# A nanobody against the signal recognition particle 9 kDa protein

The surface covered by the binder in this study was mostly helical, a mixture of acidic, basic, polar and hydrophobic side chains. It belonged to the signal recognition particle 9 kDa protein from Heterotrichida, and the binder was a 116-residue nanobody.

Target sequence: MVKFRDWDEFSIKGWELATNNPESTRWLLKWNSHRGEFKVKVTSAKQTYTYSLSNFEAEFNKVKQFSLTMTRLLSHSEESKKTKKKQRSRQ

Starting nanobody: QVQLQESGGGLVQAGGSLRLSCAASGNISSIALMGWYRQAPGKEREFVAGILNDVSAYADSVKGRFTISRDNAKNTVYLQMNSLKPEDTAVYYCAADDSDYGEVYWGQGTQVTVSS

The predicted pose of the binder on its target:
Amino acid sequence: MVKFRDWDEFSIKGWELATNNPESTRWLLKWNSHRGEFKVKVTSAKQTYTYSLSNFEAEFNKVKQFSLTMTRLLSHSEESKKTKKKQRSRQ
Amino acid sequence: QVQLQESGGGLVQAGGSLRLSCAASGNISSIALMGWYRQAPGKEREFVAGILNDVSAYADSVKGRFTISRDNAKNTVYLQMNSLKPEDTAVYYCAADDSDYGEVYWGQGTQVTVSS
């Protein structure tokens, strides 16, 4: 697991994982109540990258943009795009 | 509606250098993240380098030998490739992420061949 202190560096490495291995890459935003912090995590196979948000309000827009980018990259195939649309429509 | 045009590929001897260029045109105002990928014959496409704002990152296999840079005035991203090895032989693709429009754009690729 690699912890990044720079958001832009984390974003580029996340982009690397998502484009190289879109079917095996997953990402999430996690709240840790014990430490009072949010973390963004990208994982693929044995590679895991993390970034801890120091201030969620100040960093919200960059997390939002990252989530949009990950969604696009992870739905690269036509079949994957169709499946994700159906799942979103049902909710 | 973004077009990416790669150039600068060619044949070079091992130990040599090449500089690839990727010019972006069209509705490029929201292009932030750009990068380079490569695909060797019979292998999967792999990440080479990326640049976002003033921050760059590299695949381990090219770190210290390749440098990605960006000229915002020309809307062009460069890949300076030094100390080239035969295993760097591949088609190199430029990619750009337009986060405002939800699109990822790819160029058609430029061939780099490194002879021993």

All structures and binding outcomes were computed, and nothing was measured. Residues are numbered sequentially along each chain, without an antibody numbering scheme. Each variant was built on and compared with the template, the best design up to that point. The first template was the starting nanobody, which had no reliable pose on the target.

## L33I

The CDR1 edit L33I left predicted binding about level. Exchanging leucine for its isomer moved a branch without changing size or polarity, and neither version docked convincingly. The template was kept.

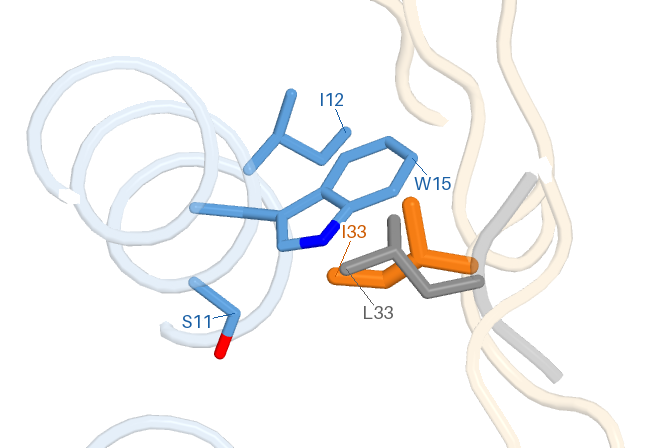
L33I near the target's S11, I12 and W15, with the old side chain gray, the new one orange and target residues blue. Dashes in these pictures mark polar contacts in a single prediction; the discussion ignores those that don't recur across predictions.

## G50S and S99G

With G50S in CDR2 and S99G in CDR3, the variant was predicted to underperform the template. One loop gained a small polar side chain and the other lost one, but no dependable pose emerged to explain the decline. Neither edit was retained.

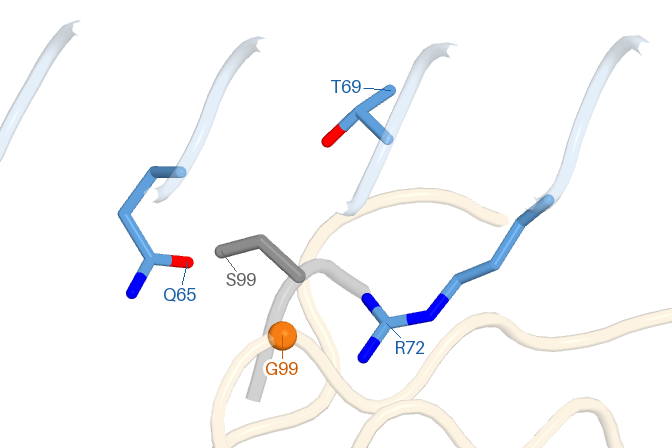
S99G with the target's Q65, T69 and R72.

## L52I, Y58F and A95Q

Together, L52I, Y58F and A95Q were unfavorable for modelled binding. Two conservative CDR2 changes accompanied a longer, polar side chain at the base of CDR3. The placement remained uncertain, so no contact could account for the result, and the template stood.

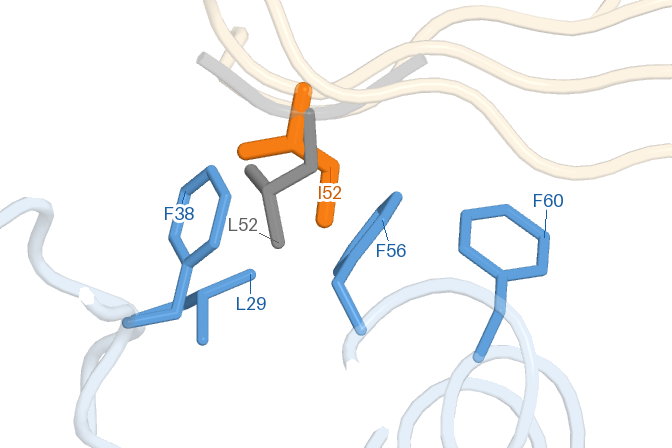
L52I with the target's L29, F38, F56 and F60, the template overlaid on the variant's pose.

## L33F and G35L

The variant carrying L33F and G35L was expected to associate less readily than the template. Both edits added hydrophobic bulk to CDR1, yet the nanobody still found no settled position. They were set aside.

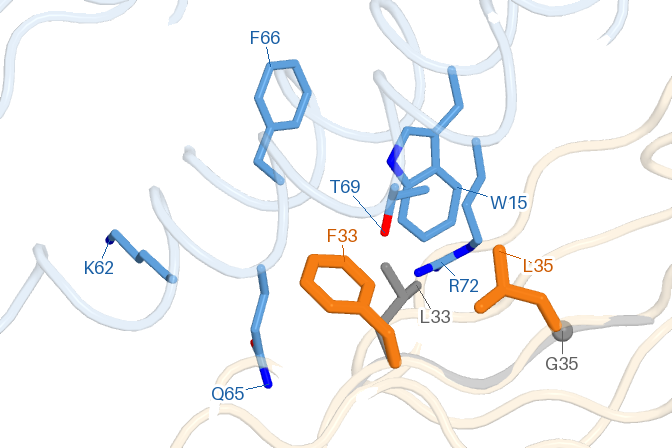
L33F and G35L with target residues including W15, F66 and T69, the template overlaid on the variant's pose.

## L33Q, G50E and E103Q

The predicted effect of L33Q, G50E and E103Q was detrimental. They made CDR1 more polar, added an acid to CDR2 and removed one from CDR3. Without a credible complex the cause stayed unknown, and the template was unchanged.

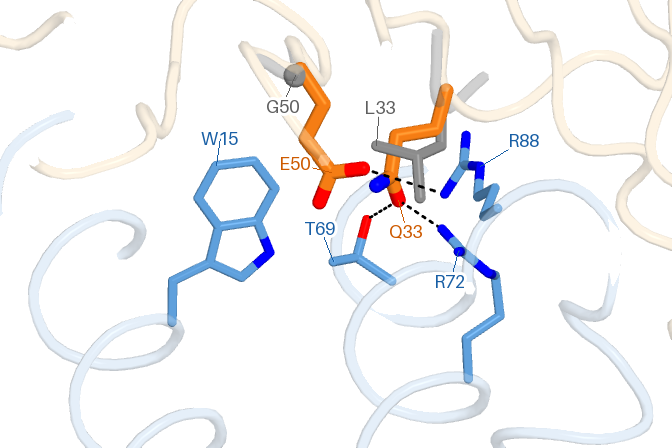
L33Q and G50E with the target's W15, T69, R72 and R88, the template overlaid on the variant's pose.

## V55F, A57R and Y101F

V55F, A57R and Y101F amounted to a downgrade in computed binding. CDR2 received two large side chains and CDR3 lost a hydroxyl, again without a trustworthy pose. All three were dropped.

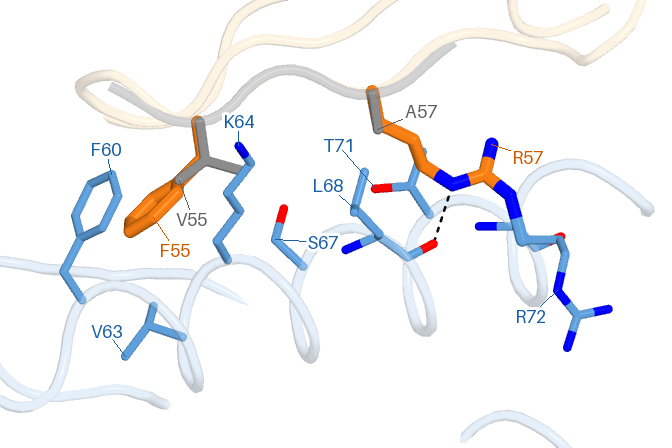
V55F and A57R with target residues including F60, K64 and L68, the template overlaid on the variant's pose.

## E103I

With E103I, predicted affinity stayed roughly flat. The isoleucine that replaced this CDR3 glutamate only grazed the target's R72, apparently too little to matter. The starting design remained the template.

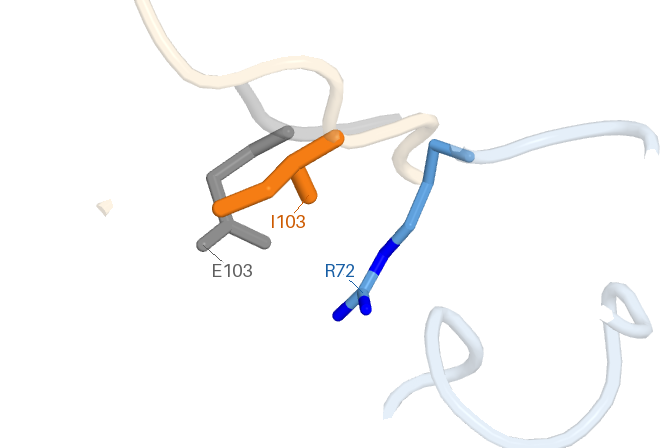
E103I with the target's R72, the template overlaid on the variant's pose.

## V55S, S99G and V104T

With V55S, S99G and V104T in place, the nanobody was predicted to outbind the template, and a defined pose appeared. In CDR2, S55 hydrogen-bonded to the target's D6 and packed against its D8. A small hydroxyl can donate a hydrogen bond to a carboxylate, which valine cannot do. In CDR3, G99 brushed the target's Q65 and L68, and T104 lightly met its R72.

The serine offered the clearest chemical explanation, but no edit was tested alone, and S99G had already appeared in an unfavorable pair. This variant became the template.

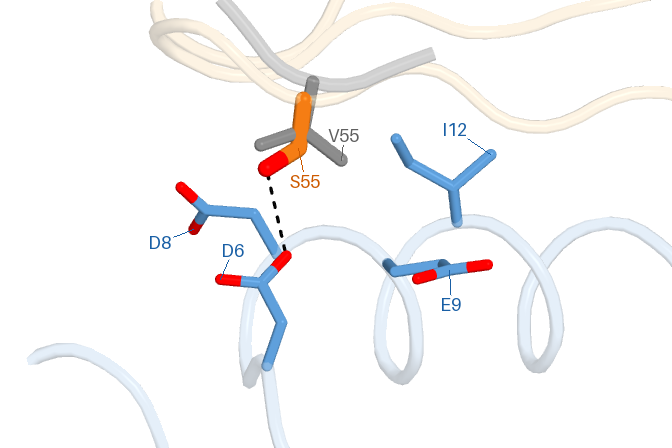
V55S with the target's D6, D8, E9 and I12.

## L33F, A57P and D97L

The combination of L33F, A57P and D97L was strongly unfavorable for predicted binding. In the template, L33 had rested on the target's W15, A57 on its I12 and K13, and D97 on its W15 and T69, with a hydrogen bond to the latter. The variant lost that pose. Phenylalanine may have crowded the tryptophan, or proline may have distorted CDR2, but the three edits could not be separated. The template was kept.

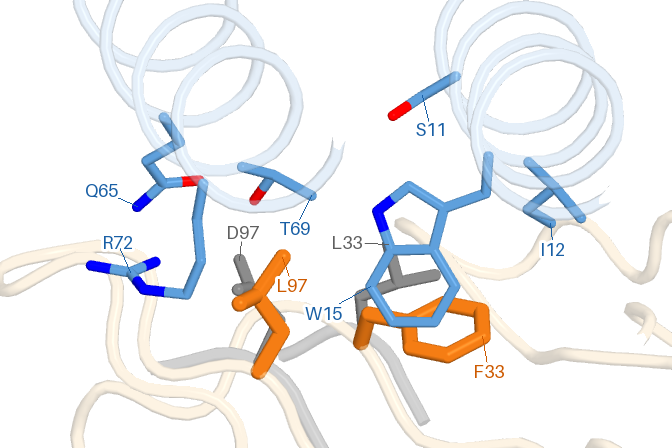
D97L and L33F with target residues including I12, W15 and T69, the variant overlaid on the template's pose.

## L33S and G50W

The variant with L33S and G50W was expected to associate far less readily, and it no longer docked reliably. Serine removed the hydrophobic side chain that had met the target's W15. Tryptophan filled a position where glycine had already lain just within reach of the target's I12. Lost packing and crowding were both plausible, and neither edit was kept.

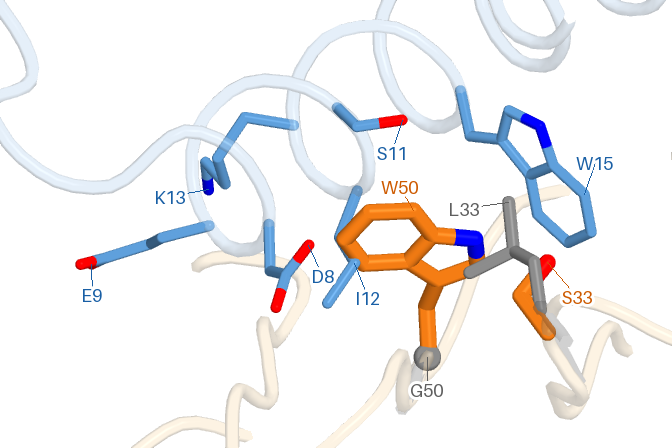
G50W and L33S with target residues including D8, I12 and W15, the variant overlaid on the template's pose.

## A59N

The modelled effect of A59N was severely detrimental. This CDR2 alanine had made only glancing contact with the target's E16, yet asparagine alone left the pose unresolved. The larger polar group may have lacked room, though so faint a contact did not explain so large a loss. Alanine stayed.

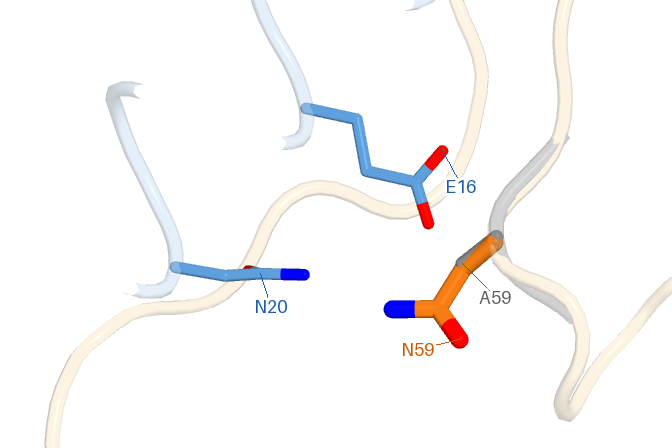
A59N with the target's E16 and N20, the variant overlaid on the template's pose.

## L33H, Y58R and Y101E

L33H, Y58R and Y101E made for a steep downgrade in predicted binding, with no stable placement. The template's L33 had packed on the target's W15, its Y58 backbone had hydrogen-bonded to the target's K13, and its Y101 had skimmed the target's R72. A polar ring may have suited W15 less well than leucine, while arginine at 58 would have brought a positive charge near a lysine. The set was discarded with the cause unassigned.

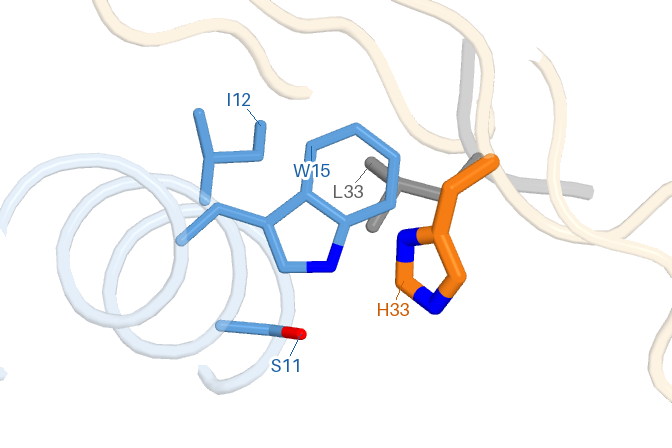
L33H with the target's S11, I12 and W15, the variant overlaid on the template's pose.

## G99L

G99L sent predicted affinity sharply down. Glycine had sat at the fringe of the target's Q65 and L68, and with leucine the pose became uncertain. CDR3 probably needed either the clearance or the backbone freedom of glycine, which was retained.

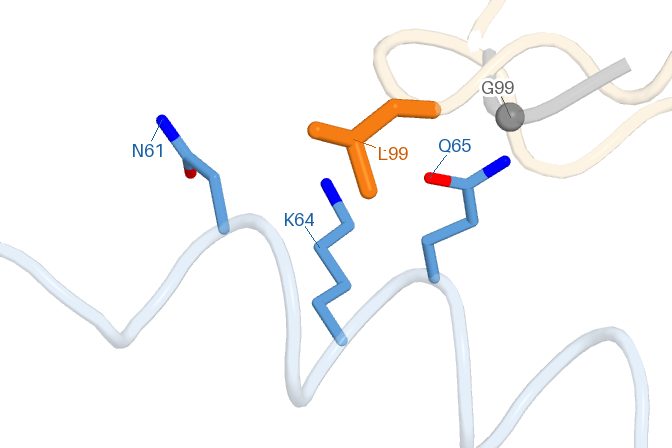
G99L with the target's N61, K64 and Q65.

## L33I and Y101R

With L33I and Y101R, the variant was predicted to bind better than the template. Leucine at 33 had packed on the target's W15, whereas isoleucine reached both W15 and I12. R101 found no consistent partner, giving up the tyrosine's faint contact with the target's R72. Elsewhere, the binder's framework Y37 settled against the target's N20, and its G99 backbone hydrogen-bonded to the target's Q65.

Isoleucine's branching may have fitted the hydrophobic patch better, but L33I had been neutral in the undocked starting design, and an indirect contribution from R101 remained possible. Both edits entered the template.

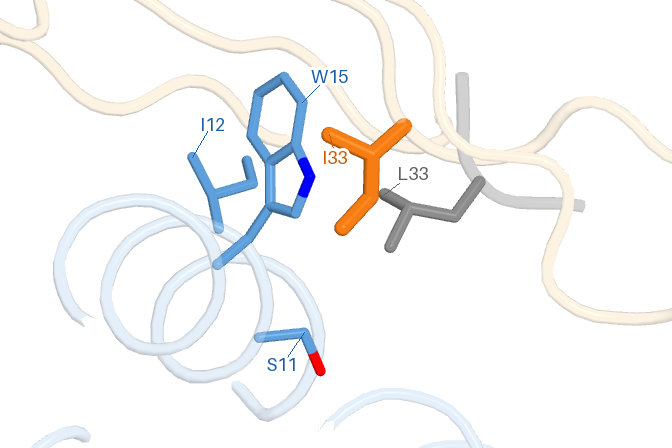
L33I with the target's S11, I12 and W15.

## E103I on the updated template

This time E103I was highly unfavorable for computed binding. Neither side chain held a steady target contact, but the pose shifted. The binder's Y37 left the target's N20, and its F47 left the target's I12 and E16. Local contacts did not explain the shift, although glutamate may have supported the shape of CDR3. An edit that had been neutral without a defined pose was costly with one, and E103 stayed.

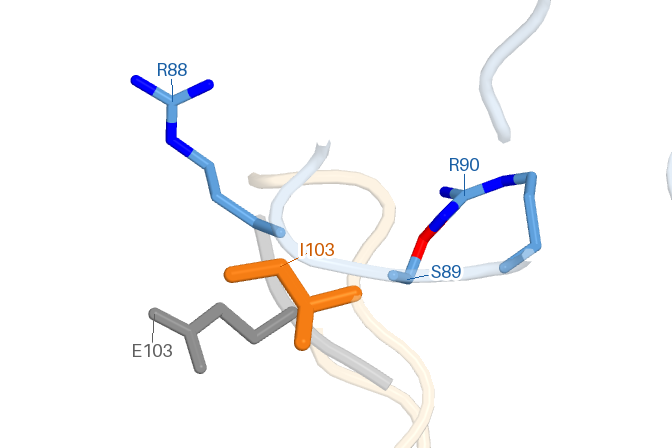
E103I with the target's R88, S89 and R90, the template overlaid on the variant's pose.

## I33S and S55D

The I33S and S55D variant was expected to associate much less readily, and its docking was unreliable. Position 33 lost the side chain that had spanned the target's I12 and W15. Position 55 traded a hydrogen-bond donor for a carboxylate beside the target's acidic D6 and D8, where repulsion was likely. Either could have sufficed, and the template stood.

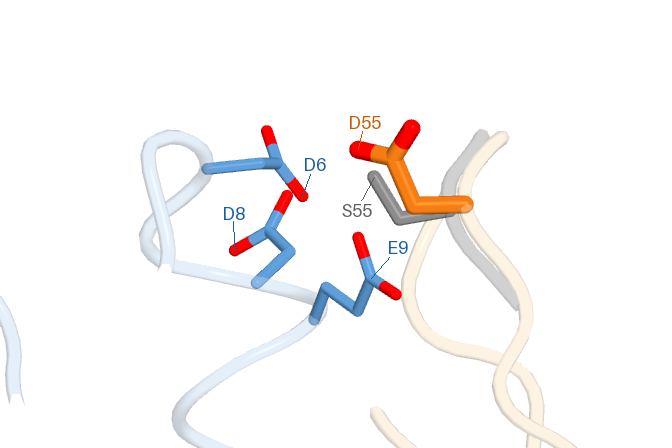
S55D with the target's D6, D8 and E9, the variant overlaid on the template's pose.

## D97L

The predicted effect of D97L alone was strongly favorable. In this template, the CDR3 aspartate had packed only on the target's W15, while leucine packed on W15, T69 and L73. The binder's framework R45 also gained a hydrogen bond to the target's N20. Leucine probably filled this largely nonpolar site without the cost of stripping water from a charge.

The earlier loss with L33F, A57P and D97L thus probably reflected the accompanying edits or the different template. D97L was carried forward.

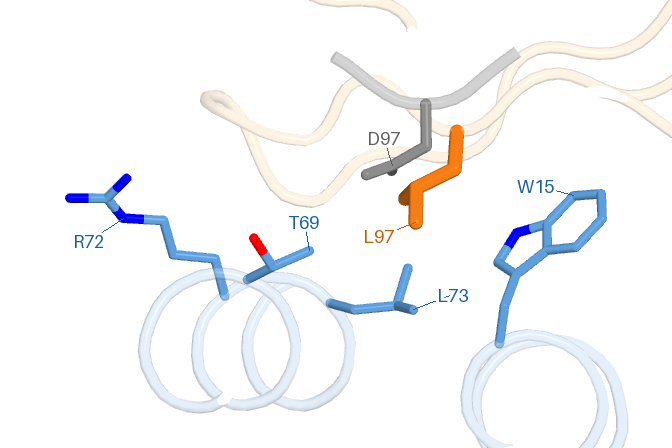
D97L with the target's W15, T69, R72 and L73.

## G50A, L52T and N53R

G50A, L52T and N53R were a downgrade in modelled binding. A50 packed on the target's I12 and W15, where glycine had only skirted I12. T52 kept leucine's packing on the target's D8 and I12 and added a hydrogen bond to D8. However, R53 lost the asparagine's hydrogen bond to D8 and found no lasting partner, despite its complementary charge.

The binder's D54 also came close to the like-charged D8, its A57 left the target's K13, and its T104 lost a hydrogen bond to the target's T19. These costs apparently outweighed the local gains, and the template was kept.

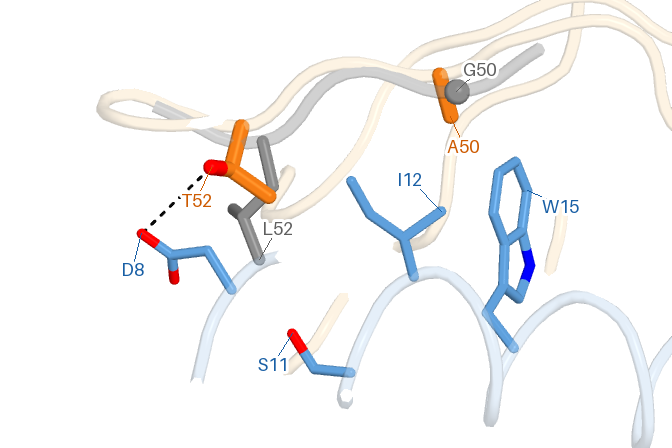
L52T and G50A with the target's D8, S11, I12 and W15.

## S55Y and L97G

With S55Y and L97G, predicted affinity fell steeply and no secure pose remained. Tyrosine kept a hydroxyl but probably held it too far out to reproduce serine's bond to the target's D6. Glycine removed the side chain that had joined the target's W15, T69 and L73. Neither edit was adopted.

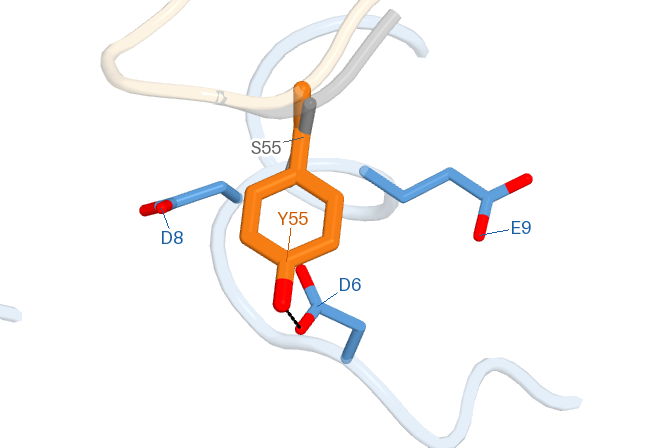
S55Y with the target's D6, D8 and E9.

## The final design and the target's preferences

The best design overall was the variant made by D97L alone, which carried L33I, V55S, D97L, S99G, Y101R and V104T relative to the start. It had a confidently modelled interface and was predicted to bind far better than the starting nanobody.

Final nanobody: QVQLQESGGGLVQAGGSLRLSCAASGNISSIAIMGWYRQAPGKEREFVAGILNDSSAYADSVKGRFTISRDNAKNTVYLQMNSLKPEDTAVYYCAALDGDRGETYWGQGTQVTVSS

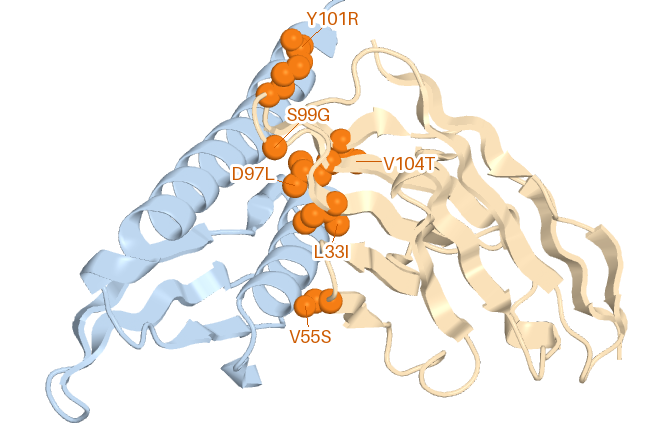
The final complex, with the target pale blue, the binder pale orange and side chains that differ from the start as orange spheres.

The predictions favored branched aliphatic side chains around the target's W15. The binder's I33 bridged it to I12, and L97 bridged it to T69 and L73, with the binder's Y37 and A95 also packing on the tryptophan. The framework extended the interface: F47 lay on the target's I12 and E16, W106 lay on its T19, and R45 hydrogen-bonded to its T19 backbone and N20.

At the target's acidic D6 and D8, the models favored short, neutral hydrogen-bond donors, supplied by the binder's S55 and N53, with L52 and A57 packing on the target's I12 nearby. In CDR3, they favored glycine at 99, whose backbone bonded to the target's Q65 and T69. The backbones of the binder's D100 and G102 bonded to the target's R72, L73 and H76, while the hydroxyl-bearing T104 bonded to its W15 and T19.

The clearest things to avoid, each predicted to be costly alone, were leucine at binder position 99, asparagine at 59 and isoleucine in place of E103, which finally rested on the target's H76. Evidence from combined edits argued more tentatively against polar or aromatic residues at 33, bulk at 50, acidic or aromatic residues at 55, and removal of the side chain at 97.